Side-chain substitutions in a nanobody against a DUF1579 protein

The target is a DUF1579 domain-containing protein from Gammaproteobacteria.

Target sequence: MPNIEPEPADIAGFWVGEIDDSSWCMQLAEDASVRYLSVIPKVNEFGVAVAGEYMNIVANGSYTLEPGGRLTLELTAMGVTNRMPLLLAQVSADKMVYYESQENDRTKFISRRVDSCNGFFEKHQSSGSA

Starting nanobody, numbered sequentially along the chain: QVQLVESGGGLVQPGGSLRLSCVASGFTLSGSIMNWFRQAPGKEREFVAGVMWNNGITYYADSVKGRFTVSRDDAKNTVYLQMNSLKPEDTGVYYCKRTRWFGGRSLWGQGTQVTVSS

Co-folded model of the target and the binder:
């Protein structure tokens, strides 16, 4: 059965994932600090993603982990602080399955453990997945 | 409940004006890129106007530039589309879209109908 009562040590590490044309690598530490990298399509002046062009986002902050697998990230990017309430459904040695919000769409995120987020932007900019 | 709800559409004559609203609930607009799209009958959904999260930068399709104005009021959790000098080719269902800076699937509203007809 998936672990739905994880401890900070269970989620600590570097986690990479993607949905559609966006990707991320998040670093979760046992001390609750977070560094979050994301690559999203750059929106031009017409609001259409420009092929092969992406925006790199760096966010830093902390998490709170509550009973029932409730993982809330509080992250600051470009001077704006945002909350990301997540619900963990599965945490194992190599895989994390979670949902962005319990109340809407229930977008399913799957992230896999990696050794580091080093080189994440370079790898995903060059791949240009669209 | 996390959702976007558009309103303010209707029937208007060419040259008229409408103001669309997109109310967000269950999340705050900060950190989100908010866009308006429209879909005319038999056509694909197309971009109309948008506003970036932190710096208020706005973007417009060439076909609406100078006639439409997008804005956001984060205190009211609402995005607006002021449409002036409306033309029959502006007819369609107008959708509000949220894109998250941290990745994930976009959130769409259900749409509001705008009909420009003489």
């Amino acid at each position: 059965m998936p672990n739905i009562e994880p401890e900070p040590a269970d989620i600590a590490g570097f986690w990479v994932g993607e949905i559609d044309d966006s990707s991320w690598c998040m670093q979760l530490a046992e001390d609750a600090s977070v560094r979050y990298l994301s690559v999203i399509p750059k929106v031009n002046e017409f609001g259409v993603a420009v092929a092969g062009e992406y925006m790199n986002i760096v966010a830093n902050g902390s998490y709170t982990l509550e009973p029932g697998g409730r993982l809330t990230l509080e992250l600051t990017a470009m001077g704006v602080t945002n909350r990301m309430p997540l619900l963990l459904a599965q945490v194992s040695a190599d895989k994390m399955v979670y949902y962005e919000s319990q109340e809407n769409d229930r977008t399913k995120f799957i992230s896999r453990r990696v050794d580091s987020c080093n080189g994440f932007f370079e790898k995903h900019q060059s791949s240009g997945s669209a | 409940q996390v959702q976007l709800v558009e309103s303010g559409g209707g029937l208007v004559q060419p040259g008229g004006s409408l103001r669309l609203s997109c109310v967000a609930s269950g999340f705050t607009l900060s950190g989100s890129i908010m866009n308006w799209f429209r879909q005319a009958p038999g056509k694909e959904r197309e971009f109309v106007a948008g506003v970036m999260w932190n710096n208020g930068i706005t973007y417009y399709a060439d076909s609406v530039k100078g006639r439409f104005t997008v804005s956001r009021d984060d205190a009211k959790n609402t995005v607006y589309l002021q449409m002036n000098s409306l033309k029959p080719e502006d007819t369609g269902v107008y959708y509000c879209k949220r894109t998250r800076w941290f990745g994930g699937r976009s959130l769409w509203g259900q749409g509001t109908q705008v009909t420009v007809s003489s």

All structures and outcomes here are computed predictions, not measurements, and real binding may differ.

Problem. What does W101I/F102Y, in the binder's CDR3 loop, do to the starting design?

Solution. Predicted affinity decreases. Originally W101 lies against target Y36, I57, A59 and L75, and F102 against target Y36, M84 and E100. Shrinking the tryptophan may uncover this largely hydrophobic patch, but the mutant cannot be placed reliably enough to tell.

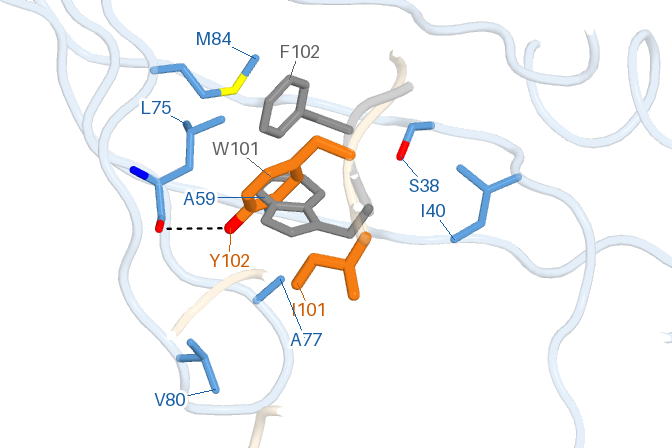
W101I/F102Y near target S38, I40, L75 and M84, with old side chains gray, new ones orange and target residues blue. Only one of the repeated predictions is pictured each time, with dashes for its possible hydrogen bonds; a bond that most other predictions lack is treated as absent in the text.

Problem. What if F102Y is paired with a CDR2 substitution, as N54D/F102Y?

Solution. This mutant scores above the start and becomes the best design so far. Binder D54 keeps the contact with target V80 and adds a hydrogen bond to target N82. Binder Y102 retains phenylalanine's contacts and gains a hydrogen bond to target E100. Either new bond could contribute.

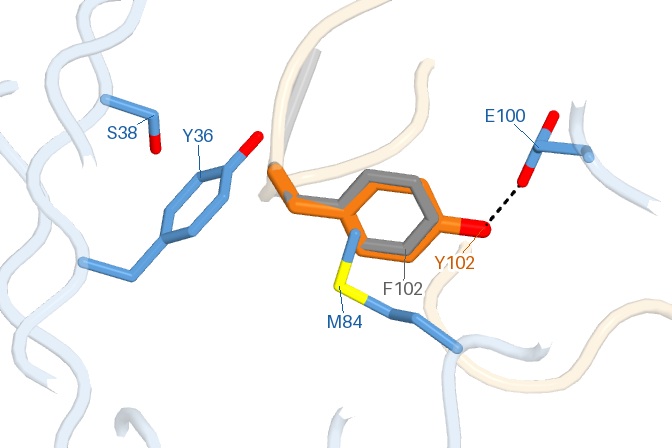
F102Y beside target Y36, M84 and E100.

Problem. How does N35R/Y59F, spanning CDR1 and CDR2, compare?

Solution. Predicted affinity is about unchanged, and the pair is not kept. Binder N35 only grazes target V43, whereas arginine reaches the backbone of target P41 with a hydrogen bond. Binder position 59 exchanges target V43 for K42 and M55. The nanobody shifts, and gains and losses appear to cancel.

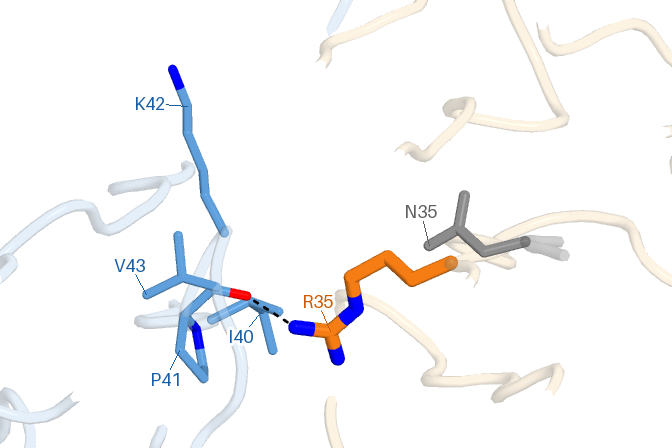
N35R beside target P41, K42 and V43.

Problem. What should we expect from G31M/W101V/Y102F, in CDR1 and CDR3?

Solution. It is predicted to impair binding. Binder M31 rests on target N82, but V101 keeps only target I57 of tryptophan's packing partners. Binder F102 reaches target A59 and L75 while losing E100. The nanobody moves, and its hydrogen bonds from positions 30, 54 and 101 to target N82 disappear, plausibly adding to the cost.

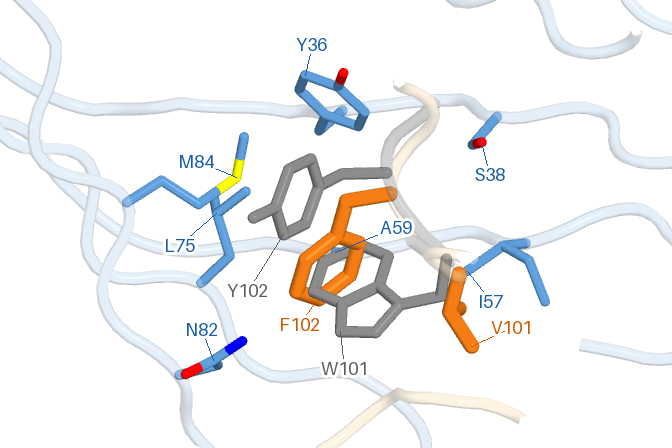
W101V/Y102F among target Y36, I57, L75 and N82.

Problem. And G31M/R100K/W101I, in the same two loops?

Solution. Predicted affinity increases, and all three are carried forward. Binder M31 covers target N82 and M84, where glycine offered little. Binder K100 keeps arginine's salt bridge to target E100, though not to E103. Binder I101 retains the backbone bond to target S38 and now leans on I40, while binder Y102 leaves target E100 for I57, A59 and L75.

Tyrosine thus seems to inherit tryptophan's hydrophobic role. Since W101I/F102Y alone scores below the start, that arrangement probably depends on the residues at binder positions 31, 54 or 100.

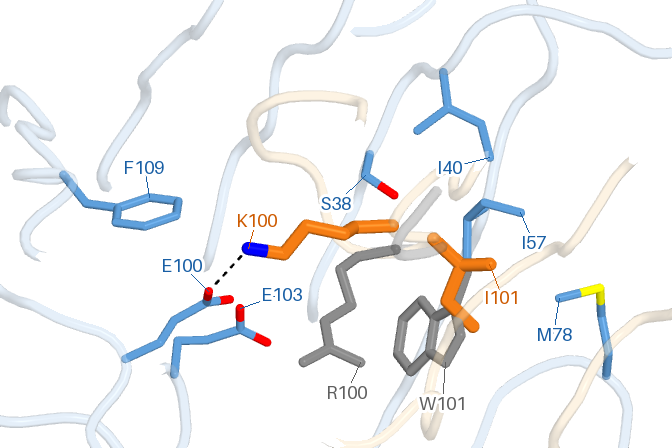
R100K/W101I near target S38, I40, E100 and E103.

Problem. Staying in CDR3, how does K100H/G103S fare?

Solution. It scores far below the best design so far, with no dependable placement. Histidine, mostly neutral, would poorly replace lysine opposite target E100. Binder G103 sits close to target S22, W24 and S38, where a side chain might be awkward. The two effects cannot be separated.

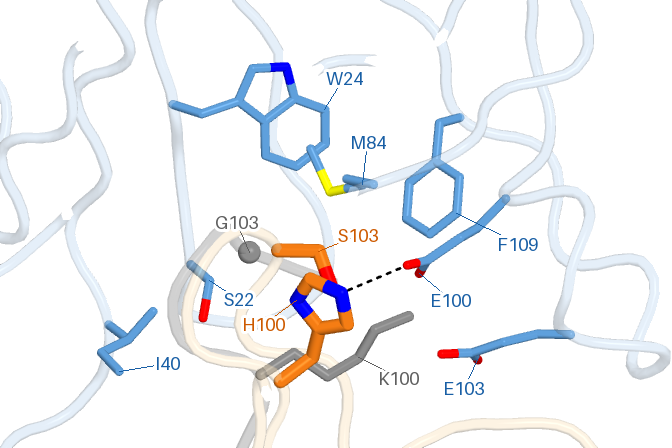
K100H/G103S near target S22, W24 and E100.

Problem. What follows from I101Q/Y102L/G104Y?

Solution. Binding is much less likely, by the model, and the new contacts are uncertain. The substitutions put a polar group where isoleucine meets target I40, remove the ring lying on target Y36, and enlarge a glycine whose backbone bonds to target S22. Any of these might unseat the loop.

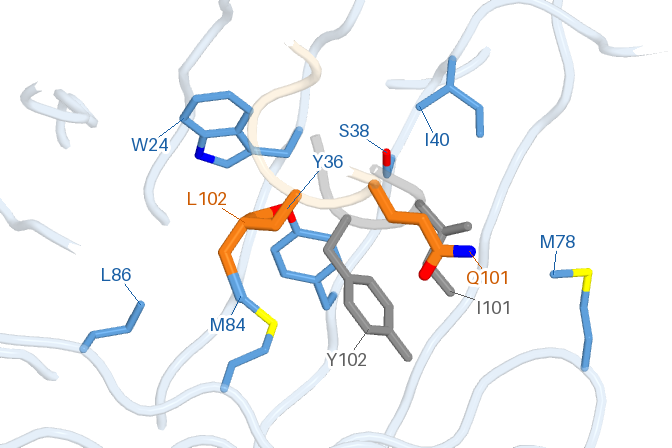
I101Q/Y102L near target Y36, S38, I40 and M84.

Problem. Where does D54R/Y102F/S106D land?

Solution. Predicted affinity decreases sharply, and no trustworthy complex emerges. Binder D54 accepts a hydrogen bond from target N82, a role that long, positive arginine would hardly fill. Binder S106 lies near target D20, so aspartate there might be repelled. The cost of losing tyrosine's hydroxyl is unknown.

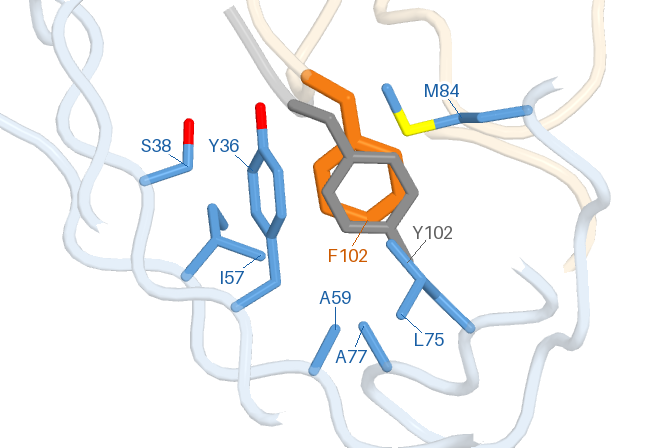
Y102F among target Y36, I57, L75 and M84.

Problem. What happens with G26S/F27Y/G103P, in CDR1 and CDR3?

Solution. The mutant is predicted to impair binding severely. Binder position 26 loses its backbone bond to target N104, while position 27 stays against target E103. Proline presses on target S22, W24, S38 and I40, which glycine only brushed, and the nanobody shifts. Those extra contacts may reflect crowding by a rigid residue.

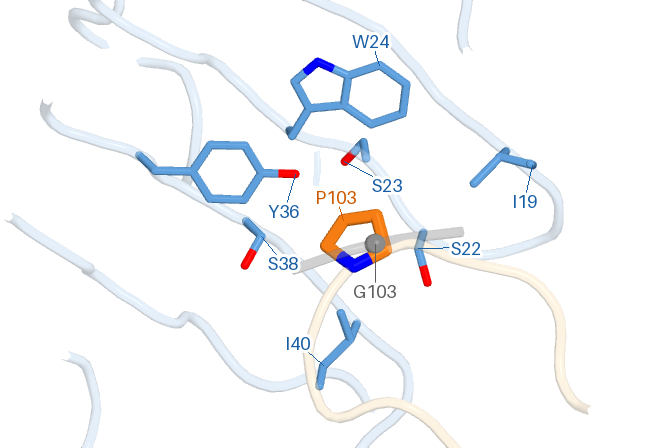
G103P beside target S22, W24, S38 and I40.

Problem. How about N55Q/Y102K/G104S?

Solution. It scores far lower, and the model cannot settle on a placement. Beforehand, binder N55 touches target V80, binder G104 bonds to target S22, and binder Y102 occupies the hydrophobic patch. Burying a charged lysine there would probably be costly, though the other substitutions may matter too.

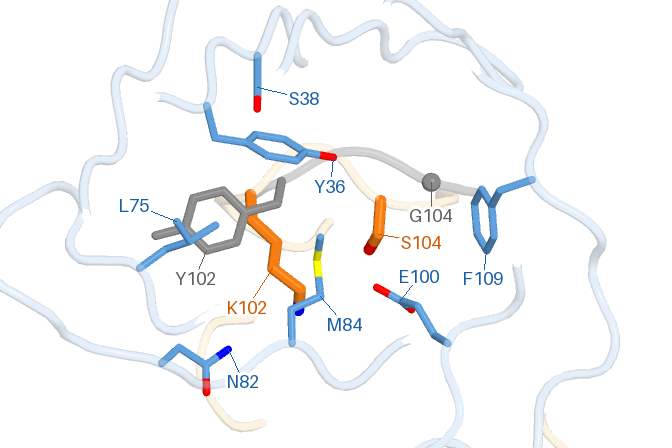
Y102K/G104S near target Y36, S38, L75 and M84.

Problem. What is the effect of M52S/K100H, in CDR2 and CDR3?

Solution. Predicted affinity falls steeply. Serine loses methionine's contact with target M78, and histidine makes a hydrogen bond to target E100 in place of a salt bridge. The nanobody shifts, also breaking the bridge from binder R98 to target E103. Lost packing and lost charge pairing are both plausible causes.

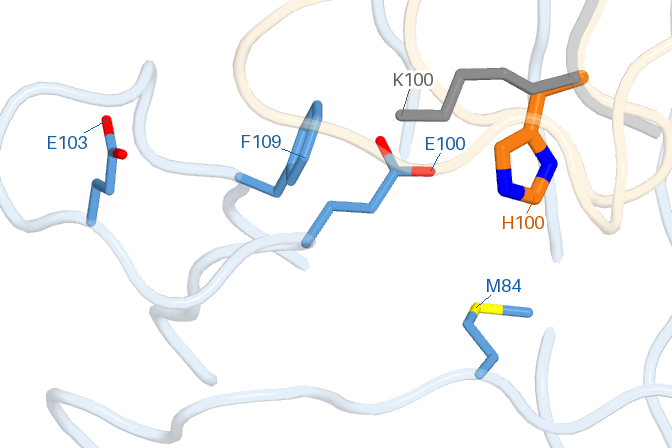
K100H beside target E100, E103 and F109.

Problem. Suppose CDR3 carries Y102S/R105Y. What then?

Solution. The mutant is less likely to bind, by the model. Serine preserves the backbone bond to target Y36 but cannot reach I57, A59, L75 or A77. Binder Y105 still touches target I19, yet lacks arginine's salt bridge to target D20. A ring here apparently does not make up for those losses.

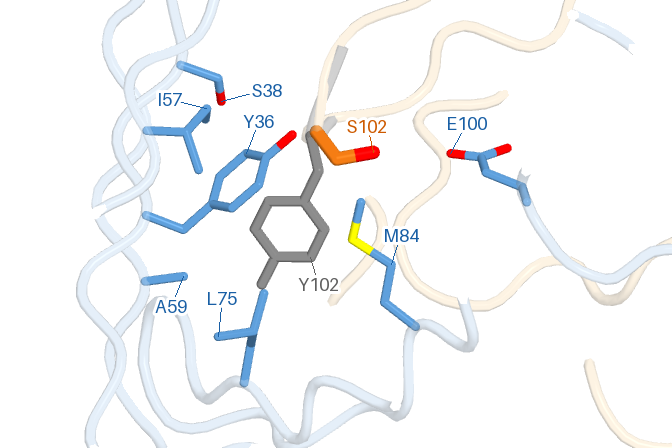
Y102S among target Y36, I57, A59 and L75.

Problem. How does M31W/D54W/K100V, with one substitution in each CDR, score?

Solution. Far below the best design so far, and without a reliable structure. Valine cannot form lysine's salt bridge to target E100. The tryptophans may also be too bulky around target V80, N82 and M84, where methionine and aspartate sat.

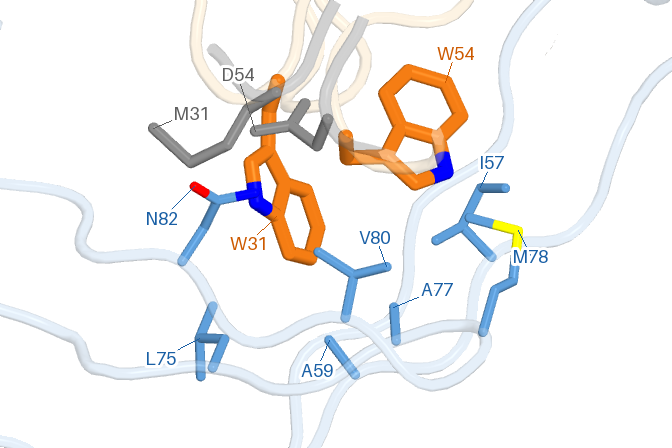
M31W/D54W near target M78, V80 and N82.

Problem. What does M52W/N55L do within CDR2?

Solution. It is predicted to improve binding and becomes the best design so far. Binder M52 touched only target M78, whereas tryptophan spans target M55, I57 and M78. Binder L55 keeps asparagine's contact with target V80 and adds M78. Together they probably bury more of this nonpolar surface.

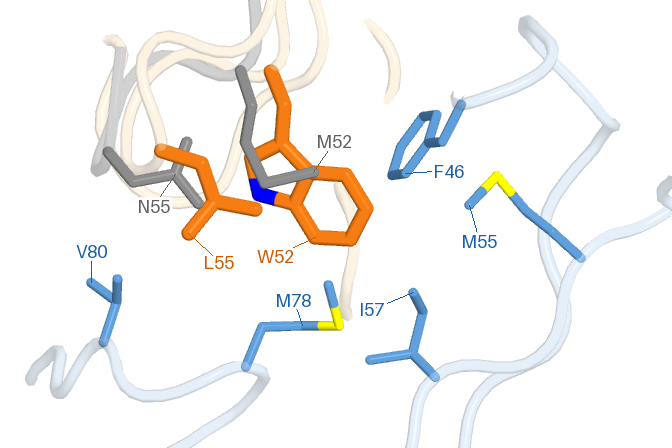
M52W/N55L beside target M55, I57, M78 and V80.

Problem. On that background, what comes of N35G/R105G/S106A?

Solution. Predicted affinity decreases greatly. Binder position 35 loses target V43, and position 105 gives up both packing on target I19 and the salt bridge to D20. Binder position 106 remains marginal. The backbone bond to target Y36 also passes from binder Y102 to G103, suggesting a rearranged loop.

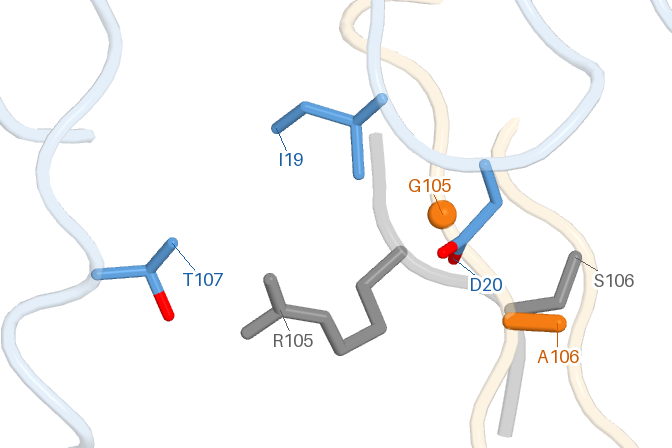
R105G/S106A near target I19, D20 and T107.

Problem. How does the model judge Y102L/G103H/R105L?

Solution. As much less likely to bind. Binder L102 holds target Y36 and M84 but loses I57, A59 and L75. Binder L105 trades target I19 and the D20 salt bridge for T107. Histidine gains packing against target W24 and F109, which apparently fails to compensate.

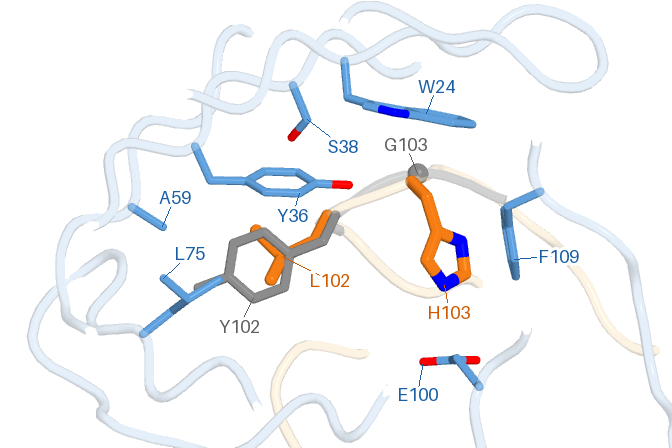
Y102L/G103H near target W24, Y36, L75 and F109.

The best design overall carries G31M/M52W/N54D/N55L/R100K/W101I/F102Y. It scores far above the start, and its interface is predicted with confidence.

Final sequence: QVQLVESGGGLVQPGGSLRLSCVASGFTLSMSIMNWFRQAPGKEREFVAGVWWDLGITYYADSVKGRFTVSRDDAKNTVYLQMNSLKPEDTGVYYCKRTKIYGGRSLWGQGTQVTVSS

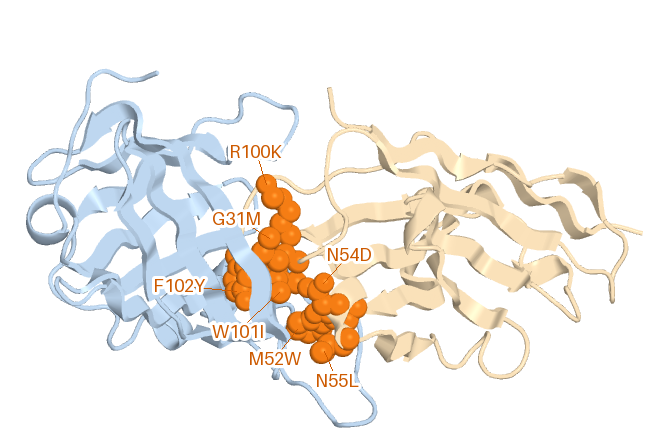
The final complex, with the target pale blue, the binder pale orange and side chains that differ from the start as orange spheres.

What does this target want from a binder? The predictions favor a CDR3 whose backbone at positions 101, 102 and 104 hydrogen-bonds to target S38, Y36 and S22, with an aromatic ring covering target I57, A59 and L75. In the best design, binder Y102 supplies that ring beside a compact, hydrophobic I101. Positive side chains at binder positions 98, 100 and 105 pair with target E103, E100 and D20.

Around this core, the model favors nonpolar binder residues, with M31 against target M84, and W52 and L55 over the surface around target M78. Binder D54 offers a short hydrogen-bond acceptor to target N82.

The predictions argue against removing the positive charge at binder position 100 or 105, putting a nonaromatic residue at 102, or replacing the glycines at 103 and 104. Every mutant combines substitutions, so these preferences are inferred from patterns and may depend on the neighboring residues.